# Substitutions in a minibinder against UPF0235 protein ENL64_08890

The target is UPF0235 protein ENL64_08890 from an Anaerolineae bacterium.

Target sequence: MKTLNWVGEDAFPVWVKPRAGRDQVIGLREGALHVALKSPPVEGRANEALLRFLAEVLEVRPGQVALVSGERSRHKVVRISGLAPEELRRRLEAVLRQVGGGEERHV

Starting binder: QITEEDKKELEKALLELKKRKKKSFSKVRKKYSKLLNSEEDDEDEIFGLVFALADLFGNDEKIISLLFKFSNENLKGFKKFIKKIFKQ

Backbone model:
Amino acid sequence: MKTLNWVGEDAFPVWVKPRAGRDQVIGLREGALHVALKSPPVEGRANEALLRFLAEVLEVRPGQVALVSGERSRHKVVRISGLAPEELRRRLEAVLRQVGGGEERHV
Amino acid sequence: QITEEDKKELEKALLELKKRKKKSFSKVRKKYSKLLNSEEDDEDEIFGLVFALADLFGNDEKIISLLFKFSNENLKGFKKFIKKIFKQ
């Protein structure tokens, strides 16, 4: 993952876009995983929605996804436990490849 | 825990980045000028600044990790630290 600004081996920055039409990974924004969520930006609910969504797309259990920082911010750091660092990177790369067509266009 | 040696390493890296990527550093300064000139500590804006600075370092994983470690442990102290760097 060339442009994601990894925080150590198992954590990465996430930029949340709330009140979106659907939950989805948008791509990368300033070295952070850019994630759209339907949830309004109500602290507890938005954070829970983010962690659940990331667990789903990265195919890990909900307990493997933790919020490290940014509880009250759209700029968050998330940690994924229970995966080898290389496997986490491969899964994130695969998720971004599914979105990459949009960025390869002029969007 | 962020140490004083870590803060010195980060300061050195930021000053070198400021010299090496003057235009990019200036753009971040302009984008966050309201935050940097305010006494209010908007958490979202401070973390936004952290993200922008981390992106300027690219693949320097050690420095990026220090940036996030410092800001996560002491957000107000991080803001003061960065204001000092931008003044120089």

All structures and binding changes here come from computer modelling, not from measurement.

Design 1. The binder's Ile64, in helix 4, rests against the target's Asn5. Is it true that I64K would impair modelled recognition? Prediction: No, recognition improves greatly. Lys64 keeps the contact and adds a hydrogen bond to Asn5, although binder Ser65 loses its bond to the backbone of target Gly8. Lysine's reach and polar tip probably suit this loop. This design becomes the parent.

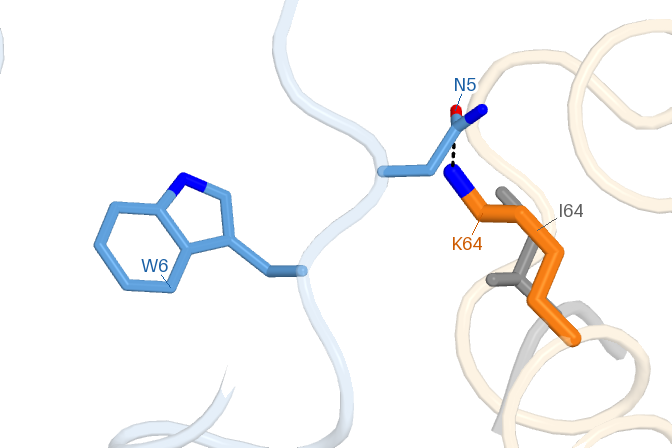
I64K beside target Asn5 and Trp6, with the old side chain in gray, the new one in orange and target residues in blue. Dashes in these pictures mark polar contacts in a single prediction; some don't hold up in repeat predictions, and the text doesn't count them.

Design 2. Binder Asn72, also in helix 4, touches target Ser69. Should N72R be avoided? Prediction: No, it boosts binding. Arg72 lies against both Val68 and Ser69 of the target, so its longer side chain may help by covering more of that strand. The parent now carries Lys64 and Arg72.

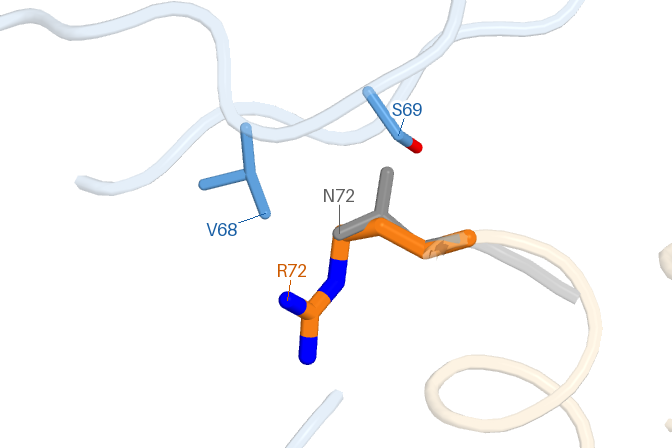
N72R beside target Val68 and Ser69.

Design 3. Binder Glu45 has no steady contact with the target, while Phe68 sits against target Val7, Pro13 and Val77. Do E45K and F68Y together help or harm? Prediction: They harm binding severely, and the model cannot place the binder reliably. A charge reversal and a new hydroxyl arrive together, so this design alone cannot assign blame. The parent is unchanged.

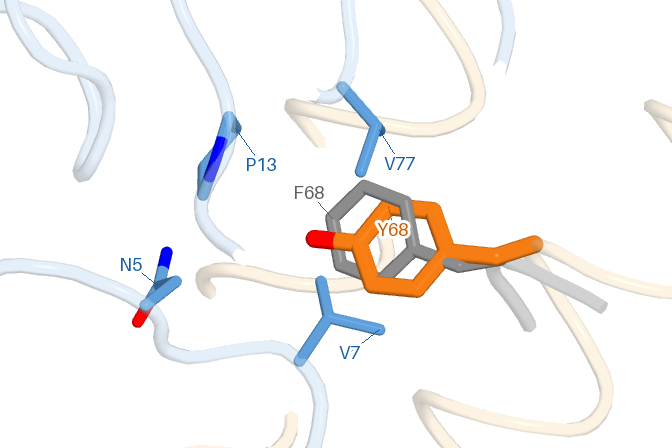
F68Y with target Asn5, Val7, Pro13 and Val77.

Design 4. Binder Arg72 lies along target Val68 and Ser69. Would R72D weaken modelled recognition? Prediction: Yes, drastically, and no dependable binding position emerges. A short, acidic side chain may be unable to replace arginine's contacts in this parent's arrangement. Arg72 stays.

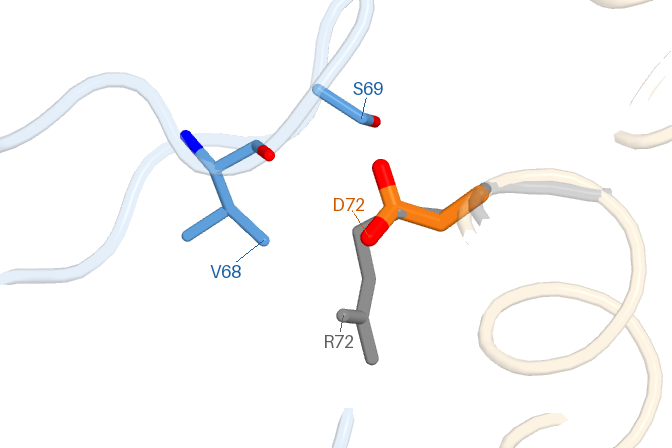
R72D, overlaid on the parent's pose, beside target Val68 and Ser69.

Design 5. Binder Gly48, in helix 3, only grazes target Glu30 and His75. Is G48S one to avoid? Prediction: Yes, binding drops. Ser48 presses against His75, but the binder loses the salt bridge from Lys31 to target Glu30 and the backbone hydrogen bond from Asp44 to His75. Even a small side chain may crowd this spot, and the parent keeps glycine.

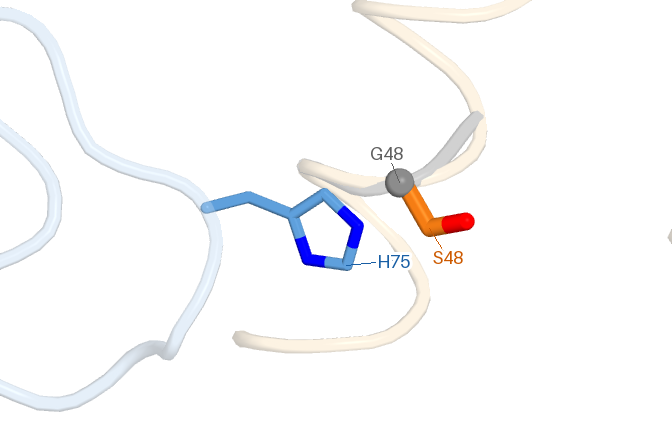
G48S beside target His75.

Design 6. Binder Phe68 meets the nonpolar patch of target Val7, Pro13 and Val77. On its own, does F68Y help or harm? Prediction: It harms binding badly. Tyr68 still touches Val7 and Pro13 but loses Val77, probably because the patch offers its hydroxyl neither room nor a partner. This substitution could therefore account for the result of design 3. Phe68 is retained.

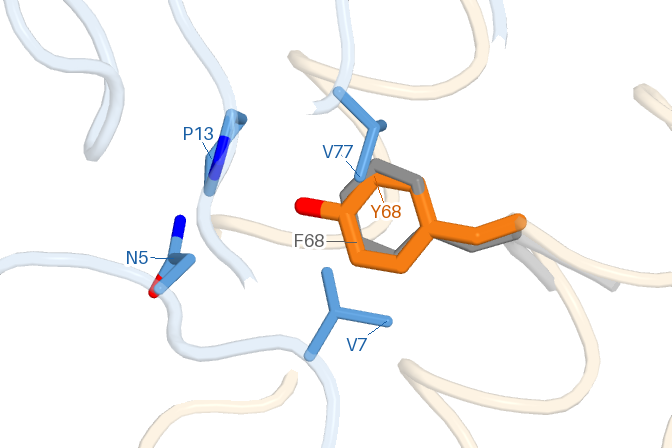
F68Y alone, with target Asn5, Val7, Pro13 and Val77.

Design 7. Binder Ser26, in helix 2, makes no lasting target contact, while Phe51, in helix 3, touches target Pro13, Val14, Ala32 and His75. True or false: S26E with F51I would impair modelled recognition. Prediction: True, and by a wide margin, leaving the binder's placement uncertain. Isoleucine branches close to the backbone and may fit poorly here, but its effect cannot be separated from that of Glu26. Neither is kept.

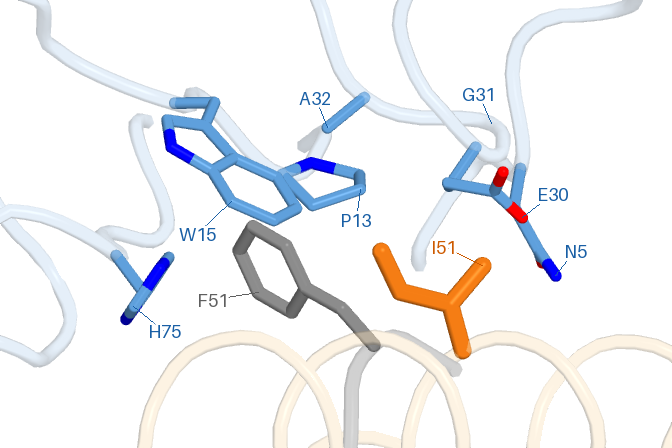
F51I among target Asn5, Pro13, Trp15, Glu30, Gly31, Ala32 and His75.

Design 8. Binder Phe51 contacts target Pro13, Val14, Ala32 and His75, and Arg72 contacts target Val68 and Ser69. Should the combination of F51L and R72D be avoided? Prediction: No, binding improves, and the binder shifts on the target. Leu51 nestles among Pro13, Trp15, Glu30 and Ala32 and makes a backbone hydrogen bond to Asn5, while Asp72 bonds to the backbone of target Gly70. Binder Asp44 and Phe47 now engage Trp15, with Asp44 hydrogen-bonding to it and letting go of target Ser73. The salt bridge from binder Lys31 is lost. Since R72D alone fares badly in the same parent, Leu51 plausibly allows an arrangement that suits aspartate, though F51L is not tested alone. Both enter the parent.

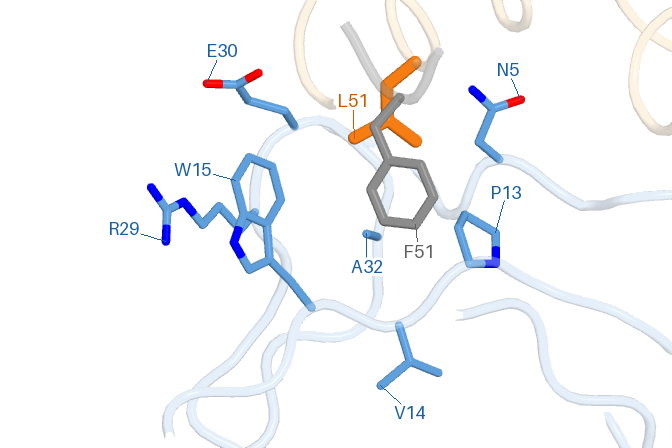
F51L among target Asn5, Pro13, Val14, Trp15, Arg29, Glu30 and Ala32.

Design 9. Binder Phe47, in helix 3, leans on target Trp15 and His75. Is F47Y a help or a harm? Prediction: A serious harm to binding. Tyr47 keeps His75 but loses Trp15, and binder Asp44 also loses its hydrogen bond to Trp15. The added hydroxyl seems to upset the fit around the tryptophan. Phe47 remains.

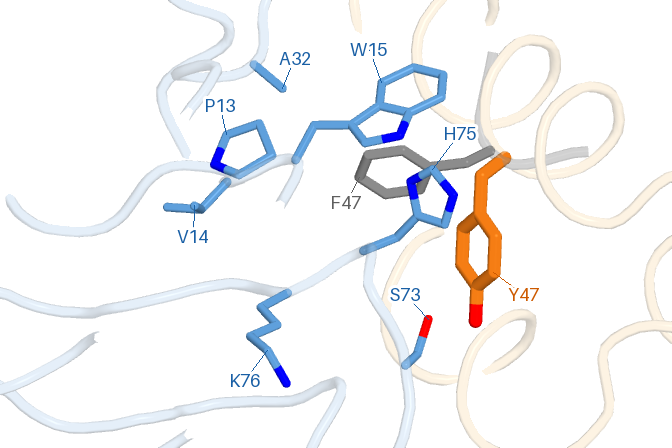
F47Y with target Pro13, Val14, Trp15, Ala32, Ser73, His75 and Lys76.

Design 10. Binder Glu61, in helix 4, lies against target Val7 and Gly8. Is it true that E61K would impair modelled recognition? Prediction: No, recognition stays about level. Lys61 touches the same residues, which suggests that a long side chain of either charge can serve here. The parent keeps Glu61.

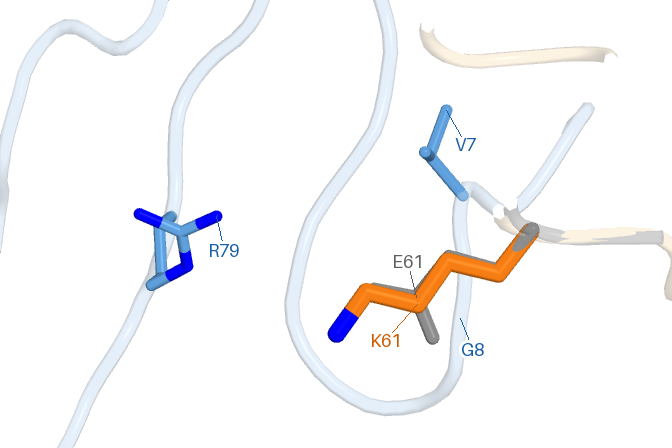
E61K near target Val7, Gly8 and Arg79.

Design 11. Binder Ala54, in helix 3, just brushes target Asn5. Should A54T be avoided? Prediction: Not necessarily, as binding hardly changes. Thr54 gains a hydrogen bond to Asn5, while binder Asp44 loses its bond to target Trp15, and the gain and loss may cancel. The substitution is not carried forward.

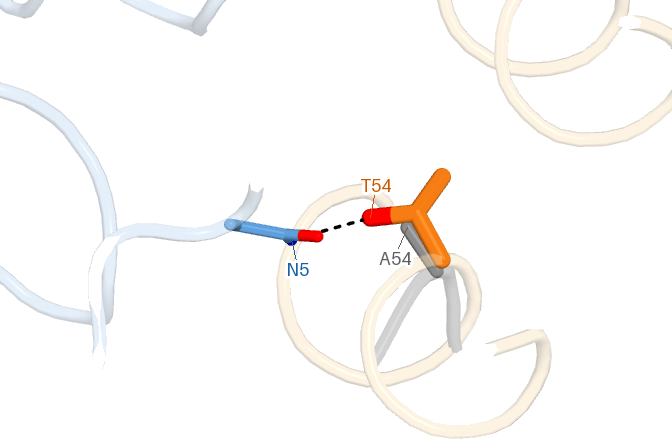
A54T beside target Asn5.

Design 12. Binder Ser65, in helix 4, makes only faint contact with target Val7. Does S65L help or harm? Prediction: It helps binding. Leu65 settles against Val7, probably extending the nonpolar contact that binder Phe68 already makes there. Leu65 joins the parent.

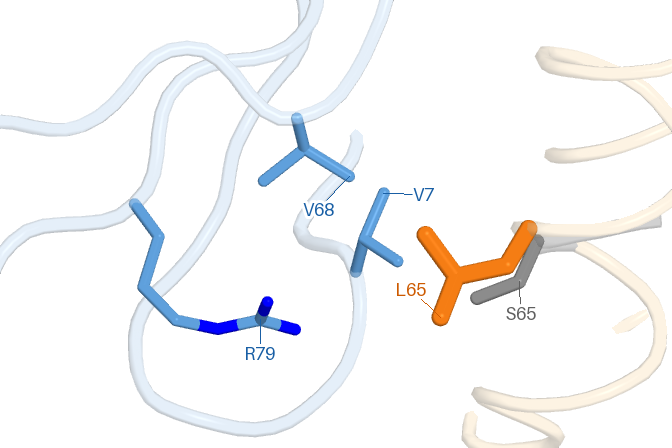
S65L with target Val7, Val68 and Arg79.

Design 13. Binder Lys64 hydrogen-bonds to target Asn5 and to the backbone of target Trp6. Would K64F weaken modelled recognition? Prediction: Yes, sharply. Phe64 cannot make those bonds and instead meets target Val7, Pro13 and Val77, the patch used by binder Phe68. Some new contacts form elsewhere, but binder Leu51 loses target Trp15 and Ala32, and binder Glu61 loses target Gly8. The extra nonpolar contact apparently does not repay the lost bonds and the disturbed fit. Lys64 stays.

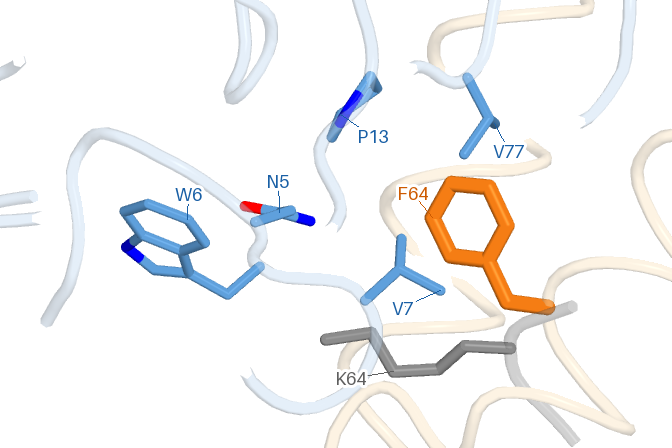
K64F with target Asn5, Trp6, Val7, Pro13 and Val77.

Design 14. Binder Asp55, in helix 3, scarcely reaches target Asn5. Is D55F best avoided? Prediction: Not necessarily, since it is roughly neutral for binding. Phe55 finds target Met1, but a contact at the very end of the chain may be too loose to add much. The parent is unchanged.

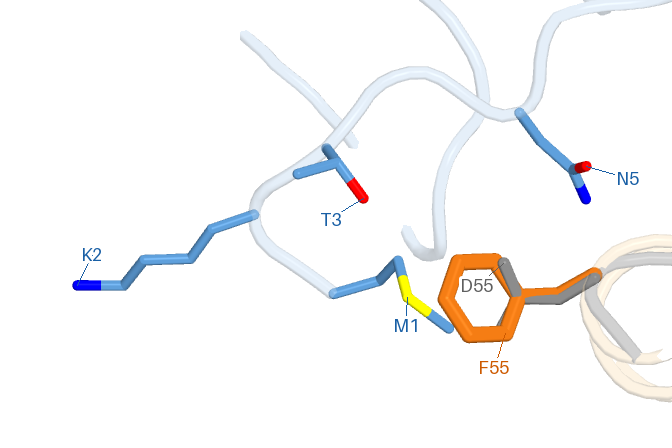
D55F near target Met1, Lys2, Thr3 and Asn5.

Design 15. Binder Asp44, in helix 3, rests on target Trp15, hydrogen-bonds to Trp15 and His75, and forms a salt bridge with target Arg74. Will D44L help or harm? Prediction: It does great harm to binding. Leu44 touches Trp15 and target Arg29, and binder Phe47 gains target Ala32, but the hydrogen bonds and salt bridge disappear. This polar, positively charged site most likely needs the carboxylate. Asp44 is kept.

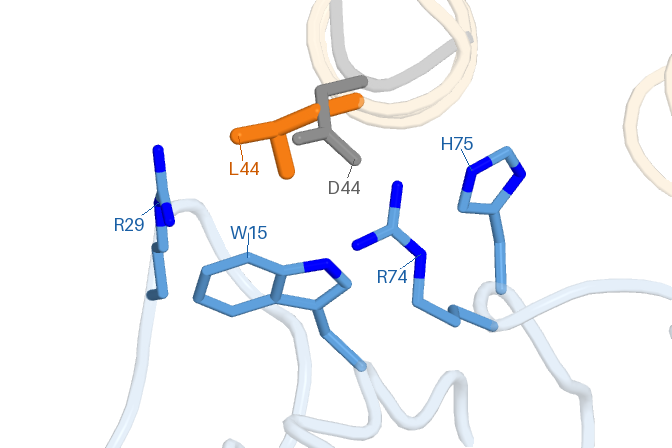
D44L among target Trp15, Arg29, Arg74 and His75.

Design 16. Besides touching target Val7 and Gly8, binder Glu61 forms a salt bridge with target Arg79 and sits near the like-charged target Asp10. True or false: E61R would impair modelled recognition. Prediction: False, recognition holds about steady. Arg61 keeps Val7 and Gly8, but now has Arg79 as its like-charged neighbour. With both charges nearby on the target, neither sign seems to have an advantage, in keeping with E61K. Glu61 remains.

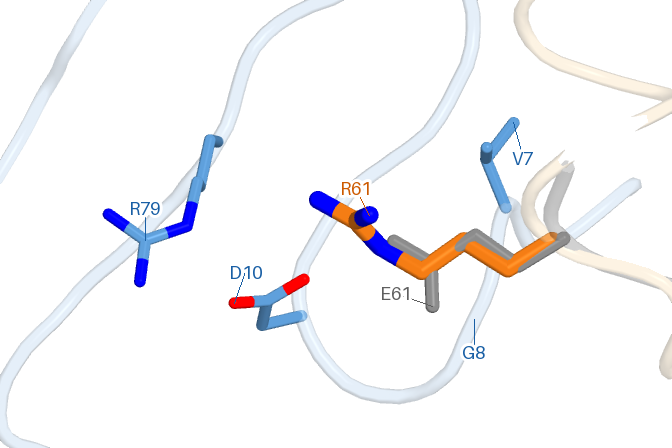
E61R with target Val7, Gly8, Asp10 and Arg79.

Design 17. Binder Lys64 donates hydrogen bonds to target Asn5 and the Trp6 backbone. Should K64R be avoided? Prediction: Yes, binding drops steeply. Yet Arg64 preserves those bonds and adds contact with target Val7, while binder Leu65 gains target Val68. The contacts do not explain the loss, though arginine's bulkier tip may fit less well. The parent keeps Lys64.

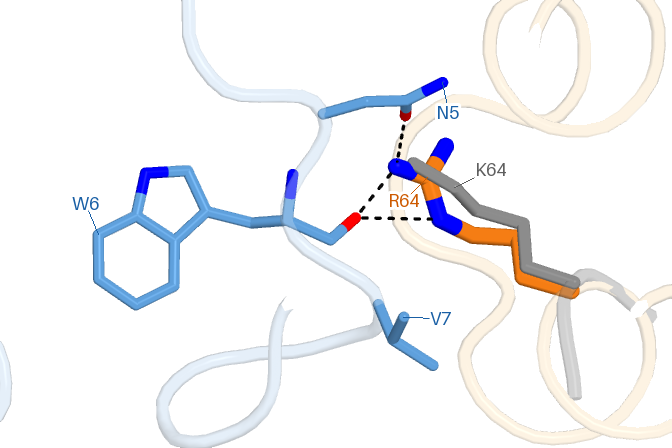
K64R beside target Asn5, Trp6 and Val7.

The best overall is design 12, which differs from the start by F51L, I64K, S65L and N72D. It is predicted to bind far better than the starting binder, and its interface is modelled with confidence.

Final binder: QITEEDKKELEKALLELKKRKKKSFSKVRKKYSKLLNSEEDDEDEIFGLVLALADLFGNDEKIKLLLFKFSDENLKGFKKFIKKIFKQ

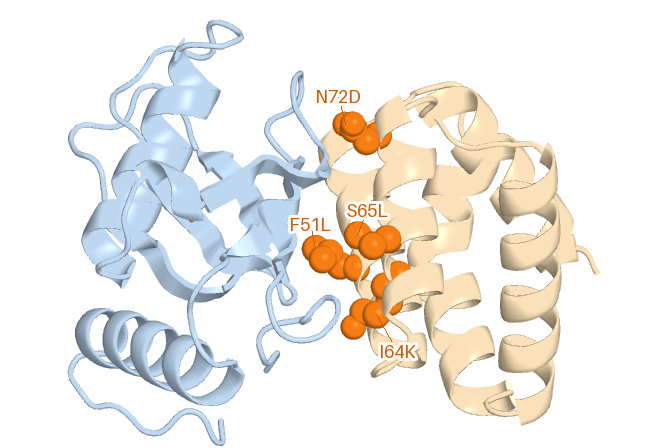
The final complex, with the target in pale blue, the binder in pale orange and side chains that differ from the start as orange spheres.

The predictions favor a binder that meets this target with helices 3 and 4, combining closely fitted nonpolar side chains with specific polar ones. On helix 3, they favor Asp44 for the target's Trp15, Arg74 and His75, Phe47 against Trp15 and His75, and Leu51 by Pro13, Trp15 and Ala32. On helix 4, they favor Lys64 for the target's Asn5 and Trp6 backbone, Leu65 against Val7, and Phe68 on the patch of Val7, Pro13 and Val77. Binder position 72 depends on context: arginine is preferred alongside Phe51, while aspartate, bonded to the target's Gly70 backbone, does well together with Leu51.

The predictions weigh against tyrosine at binder position 47 or 68, leucine in place of Asp44, and either phenylalanine or arginine in place of Lys64. They also prefer glycine to serine at 48, tested before the binder shifts. Binder positions 54, 55 and 61 tolerate the substitutions tried, with no clear predicted gain. A new contact is not enough in itself, and is most promising when the existing ones around the target's Trp15, Asn5 and Val7 stay intact.